User: The target is a Mycobacterium heavy-metal-associated domain-containing protein.

Target sequence: MTTHAFSVPDISCNVCKNAIDGVLRALPGVRVATVDVETATVCVDFEGITIAADELAAAIEQQGYRVEAVRDDAGW

Starting binder: SRAMKKLIKRIAIENLQRNIRNAEEWVEENERRLAASGSESEEEKETRREVRAAKAAIRKLKRMLAKLIRELAEMEAAD

The two are predicted to dock like this:
Amino acid sequence: MTTHAFSVPDISCNVCKNAIDGVLRALPGVRVATVDVETATVCVDFEGITIAADELAAAIEQQGYRVEAVRDDAGW
Amino acid sequence: SRAMKKLIKRIAIENLQRNIRNAEEWVEENERRLAASGSESEEEKETRREVRAAKAAIRKLKRMLAKLIRELAEMEAAD
Repeated sequence: MTTHAFSVPDISCNVCKNAIDGVLRALPGVRVATVDVETATVCVDFEGITIAADELAAAIEQQGYRVEAVRDDAGW
Repeated sequence: SRAMKKLIKRIAIENLQRNIRNAEEWVEENERRLAASGSESEEEKETRREVRAAKAAIRKLKRMLAKLIRELAEMEAAD
């Protein structure tokens, strides 16, 4: 089980939250997705052998939201 | 993997389609409510602003959707 936090500065409302939450929860290997509008942070618990952190970031970007630096699970 | 990239893009397309459909339904419902009201309260003025913003967002999401559909078709043709 792996945890990464993504900085997604374009998150500004619950509509943004629902779009990101919906795409992440549909991906194989994603166990938990948490979107925090106040901090513009998306935290994902996932099976790293099934899906990679850069693939998670790509899914977020394909919803129209830019992803800044991907942090490892040690310091989110 | 290439298979995973295609899967992610299909999931992204389906999610955009759902979000666009939901946003369009919200706009239609609120336009009906505004047309039936006949008042110019502050709440109704805010709703009109939200409807305009939602329409702009829908146009942006439709452009993203078209881009993803094109990209997936190109990936499948290259196989």

Reply: All structures and binding effects here are computed, and none has been tested experimentally.

User: The binder's K9 grazes target Q62. Is the predicted effect of K9I on affinity positive, negative, or null?

Reply: Positive, so this becomes the current lead. I9 also just grazes Q62, while binder M64 gains target G64 and binder M4 loses target E55. These contacts offer no clear explanation.

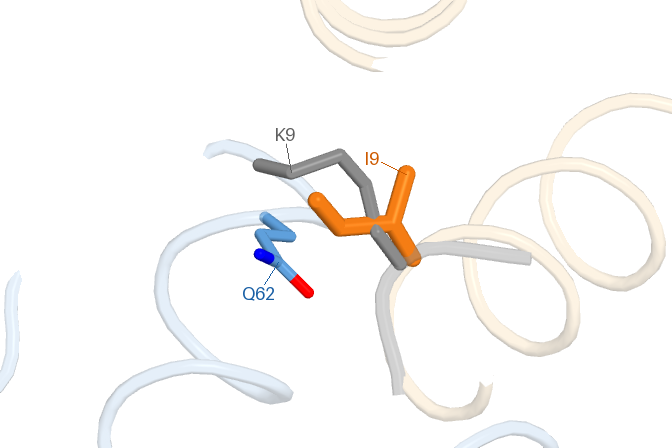
K9I beside target Q62, with old side chains gray, new ones orange and target residues blue. In every panel, a dashed line is a polar contact in that particular model; only those that persist from model to model count as bonds in the text.

User: Binder L7 rests on target P28, A12 meets target Q62 and Q63, and L61 brushes target V15, A19, Q63 and Y65. Do you estimate that L7E+A12G+L61I strengthens, weakens or preserves binding?

Reply: Weakens, by this estimate. E7 and I61 make no lasting contact, and G12 keeps only its backbone hydrogen bond to Q63. Lost nonpolar packing is a plausible cause.

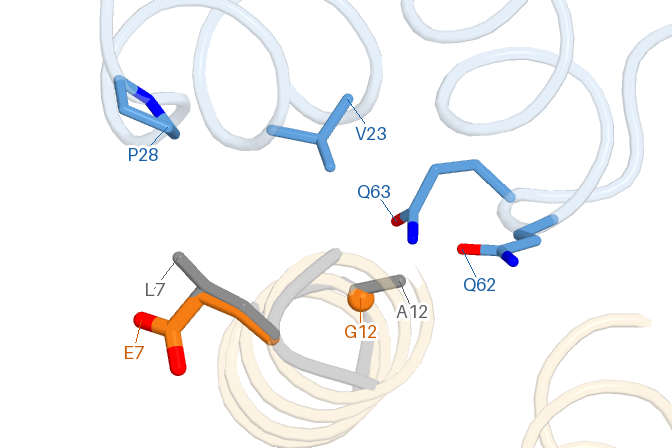
A12G and L7E with target V23, P28, Q62 and Q63.

User: Binder K60 lies against target G64 and Y65, hydrogen-bonding to G64's backbone. Would you expect K60Q to loosen the hold?

Reply: Yes, it is predicted to loosen. Q60 loses those contacts, probably because glutamine lacks lysine's reach and charged tip.

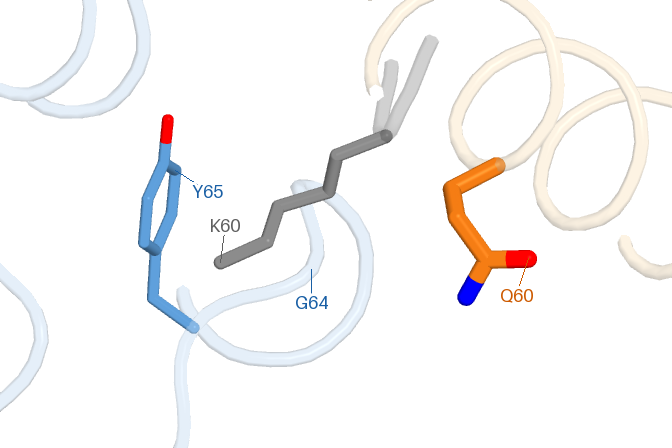
K60Q with target G64 and Y65.

User: Binder N19 touches target A19, A54 skims target V15, and M64 covers target Q62 and G64. What is the predicted effect of N19T+A54F+M64Y?

Reply: Negative. F54 settles against V15, but T19 only brushes the target and Y64 loses Q62. Those losses may outweigh the gain.

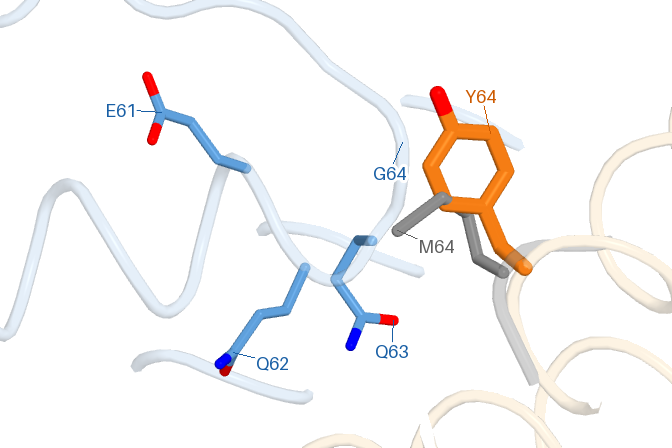
M64Y with target E61, Q62, Q63 and G64.

User: What is your estimate for N19Q alone, at the position touching target A19?

Reply: It strengthens predicted binding greatly and becomes the current lead. Q19 contacts target N18 and A19 and hydrogen-bonds to N18's backbone. The extra methylene likely brings its amide within reach.

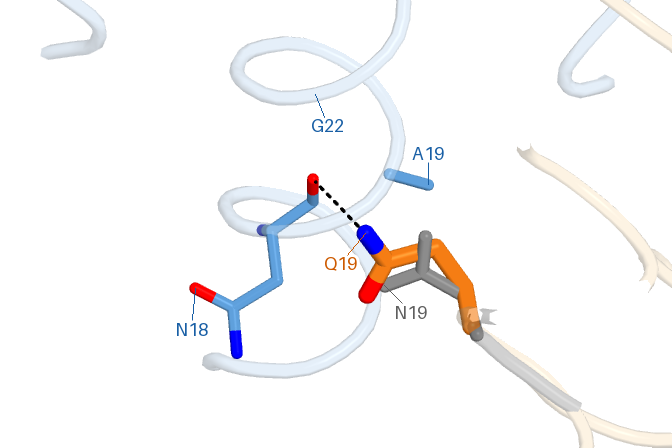
N19Q with target N18, A19 and G22.

User: Binder I8 sits against target L27, E55 and A59, I11 against target A26 and L27, and M64 against target Q62 and G64. Would you expect I8K+I11W+M64Y to loosen the hold?

Reply: Yes, severely, and the prediction yields no reliable binding arrangement. Charge and bulk may suit this largely nonpolar patch poorly, but no single change can be blamed.

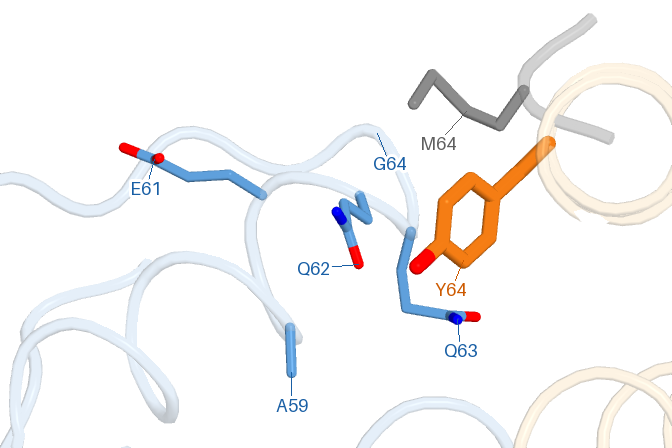
M64Y with target A59, E61, Q62, Q63 and G64.

User: I8V+Q19N+L61I alters the binder's contacts around target L27, N18 and Y65, respectively. Is its predicted effect positive, negative, or null?

Reply: Strongly negative. V8 loses target E55, N19 loses the bond to N18, and I61 makes no stable contact. Binder K60's backbone bond to target G64 also goes. Undoing N19Q probably contributes.

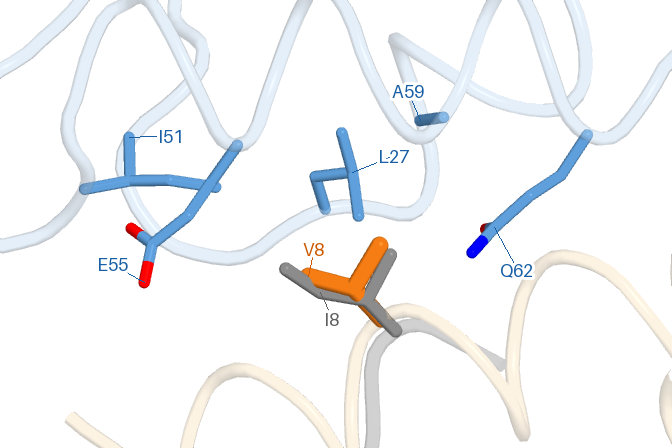
I8V with target L27, I51, E55, A59 and Q62.

User: Binder N15 hydrogen-bonds to target Q63 and the backbone of target A19, L16 leans on Q63, and R18 grazes target G22. What is your estimate for N15D+L16M+R18K?

Reply: Binding weakens sharply, by this estimate. M16 retains Q63 and K18 loses contact. D15 stays against target G22 and V23 but forms neither hydrogen bond, plausibly because aspartate lacks asparagine's donor group.

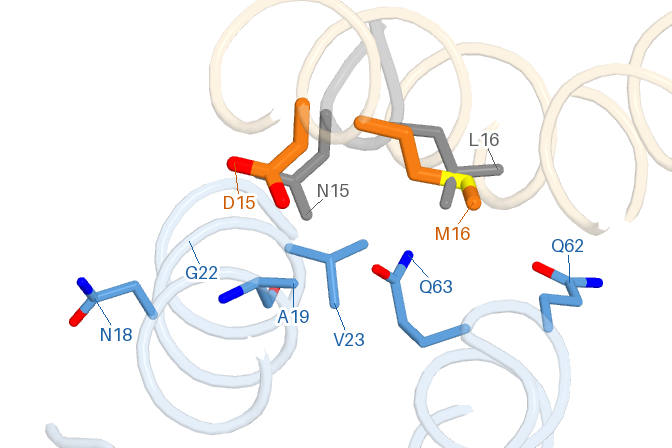
N15D and L16M with target N18, A19, G22, V23, Q62 and Q63.

User: Would you expect R18L, at the binder position grazing target G22, to loosen the hold?

Reply: No, the predicted hold is about unchanged, and the current lead stays. L18 makes no lasting contact, suggesting the arginine contributes little.

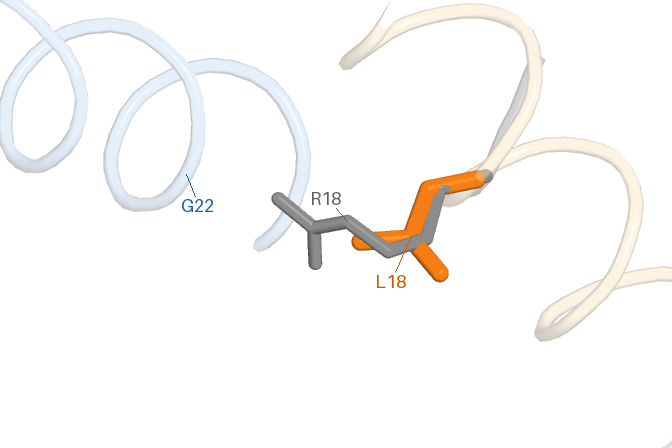
R18L with target G22.

User: Binder A12 touches target Q62, and its backbone bonds to target Q63. What is the predicted effect of A12S?

Reply: Essentially null, so it is not kept. S12 hydrogen-bonds to both glutamines, perhaps merely replacing bonds to water.

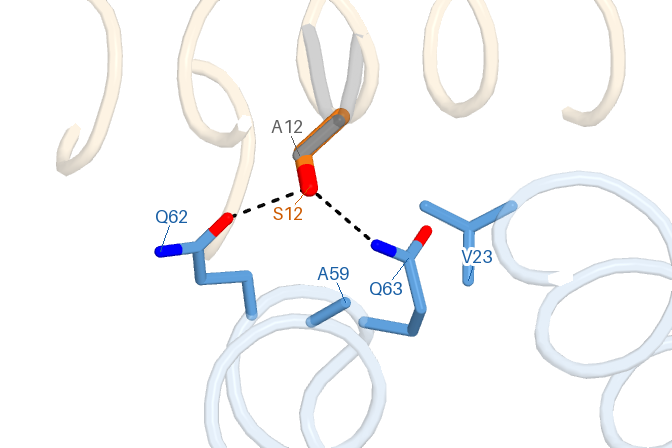
A12S with target V23, A59, Q62 and Q63.

User: Binder I8 meets target L27, E55 and A59, while I9 and A12 lie by target Q62. Does I8L+I9K+A12S strengthen, weaken or preserve binding?

Reply: Roughly preserves it, by this estimate, and the current lead stays. L8 retains only E55, K9 grazes Q62, and S12 bonds to Q62 and Q63. The contacts don't explain why losing packing and undoing K9I cost so little.

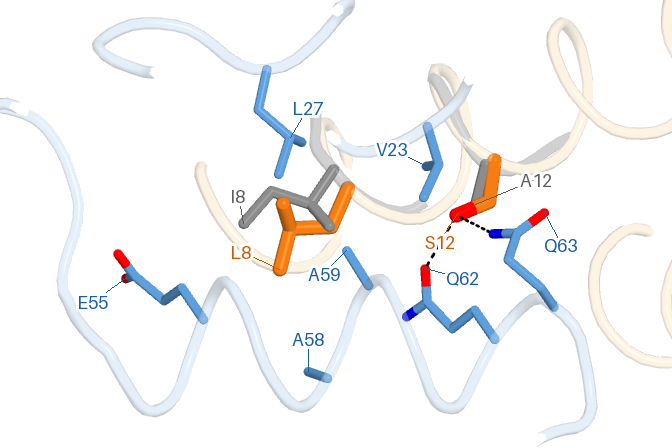
I8L and A12S with target V23, L27, E55, A58, A59, Q62 and Q63.

User: Would you expect I8E, at that same site on target L27, E55 and A59, to loosen the hold?

Reply: Yes, greatly, in the prediction. The binder docks differently, and E8 finds no stable partner. A carboxylate probably fares badly beside nonpolar L27 and acidic E55.

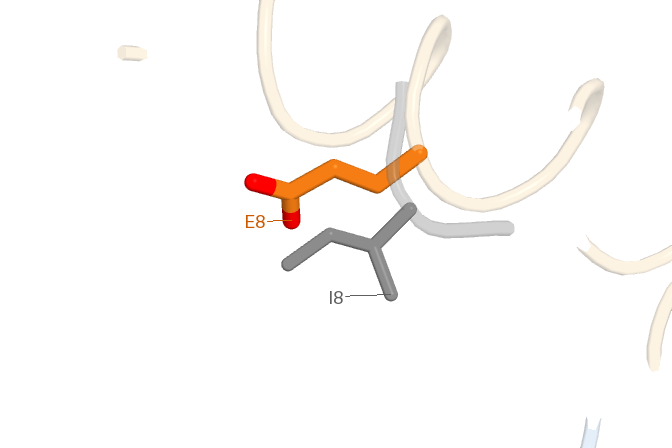
I8E, with the earlier binder superimposed on the candidate.

User: Binder M64 spans target Q62 and G64. Is the predicted effect of M64K positive, negative, or null?

Reply: Strongly negative. K64 keeps Q62 but loses G64, and neighboring binder K60 also stops packing there. A flexible, uncharged side chain seems to fit better.

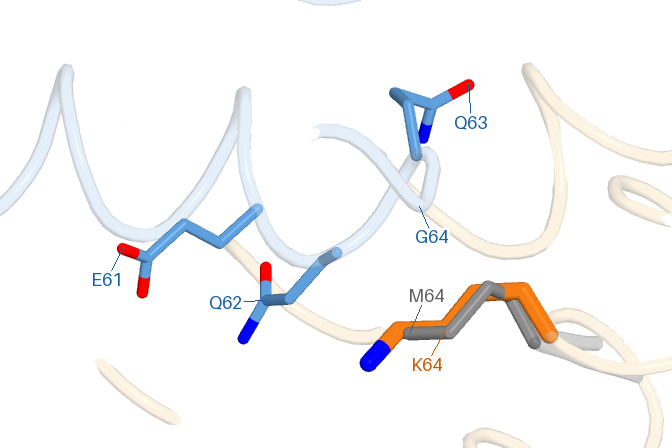
M64K with target E61, Q62, Q63 and G64.

User: Binder A53 touches target C13, L61 brushes target V15, A19, Q63 and Y65, and K67 has no regular partner. What is your estimate for A53M+L61H+K67L?

Reply: It strengthens predicted binding and becomes the current lead. M53 keeps C13, and L67 stays out of contact. H61 nestles against V15 and Y65 and hydrogen-bonds to Y65. Its polar ring may explain the gain, though no candidate isolates it.

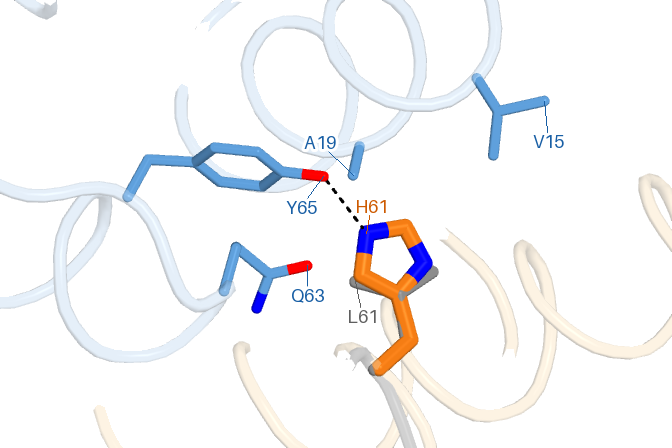
L61H with target V15, A19, Q63 and Y65.

User: Binder A54 skims target V15, A57 rests on it, and M64 spans target Q62 and G64. Would you expect A54V+A57F+M64L to loosen the hold?

Reply: Yes, predicted binding falls sharply. V54 still skims V15, F57 lies against it, and L64 shifts to target Q63. Binder Q19 loses its hydrogen bond, and binder A23 and M53 lose contact, suggesting that added bulk pries this end away.

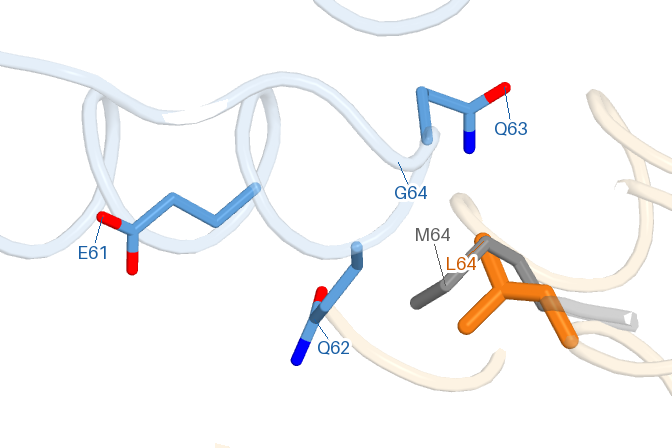
M64L with target E61, Q62, Q63 and G64.

User: Binder L7 touches target P28, N15 bonds to target A19 and Q63, and A23 touches target V15. What is the predicted effect of L7D+N15D+A23F?

Reply: Strongly negative, with no trustworthy complex emerging. Lost packing, a missing hydrogen-bond donor and crowding could each contribute.

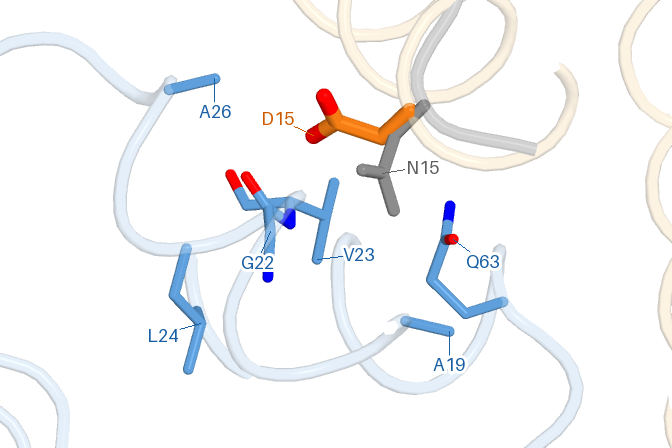
N15D overlaid on the earlier pose, with target A19, G22, V23, L24, A26 and Q63.

User: Binder M4 rests on target P28, L16 on target Q63, and L68 on target Q62. Does M4W+L16N+L68Q strengthen, weaken or preserve binding?

Reply: Weakens it greatly, by this estimate. W4 adds target I51 and a hydrogen bond to target E55, and Q68 bonds to Q62. However, N16 barely reaches the target, and binder L7, I8 and H61 lose target P28, L27 and V15, respectively. The new bonds apparently cannot repay the lost packing.

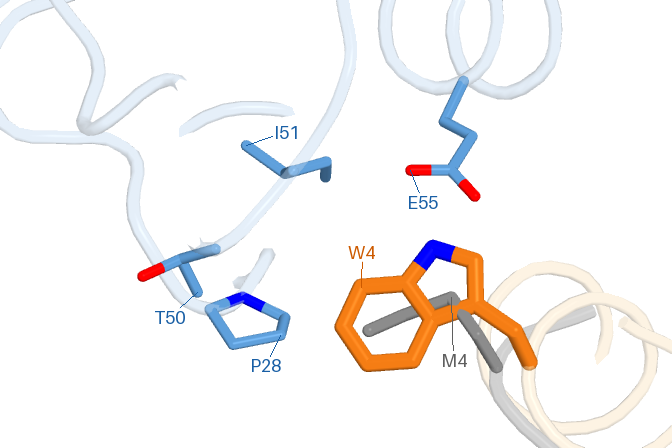
M4W with target P28, T50, I51 and E55.

User: Which design comes out best, and what does this target want?

Reply: The best carries K9I+N19Q+A53M+L61H+K67L and is predicted to bind far better than the start, with a confidently modeled interface.

Final binder: SRAMKKLIIRIAIENLQRQIRNAEEWVEENERRLAASGSESEEEKETRREVRMAKAAIRKHKRMLALLIRELAEMEAAD

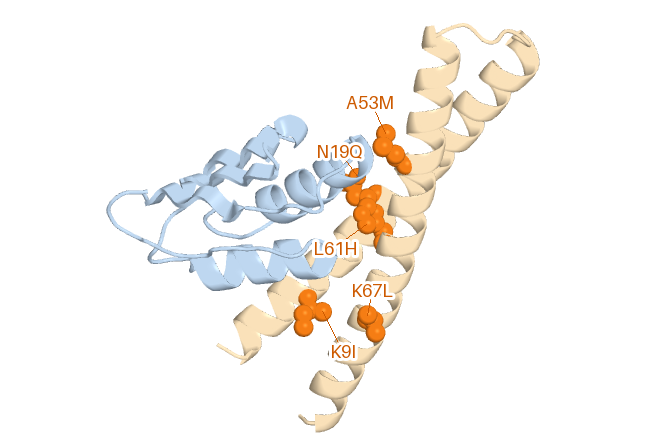
The final complex, with the target pale blue, the binder pale orange and changed side chains as orange spheres.

On the binder's first helix, the predictions favor nonpolar M4, L7, I8 and I11 along the target's A26 to P28 stretch, with small A12 or S12 and nonpolar L16 by target Q62 and Q63. They favor amides that reach the target's backbone: N15 to A19, and Q19, the clearest single gain, to N18.

On the second helix, they favor long, charged K60 and uncharged M64 at target G64, L68 on target Q62, and probably H61 at target Y65. Binder A23 and A57 seem best kept small against target V15.

They disfavor charge at binder positions 8 and 64 and shortening K60. On evidence from combined changes only, they also disfavor acids at 7 and 15, added bulk near target V15, and trading nonpolar packing for extra hydrogen bonds.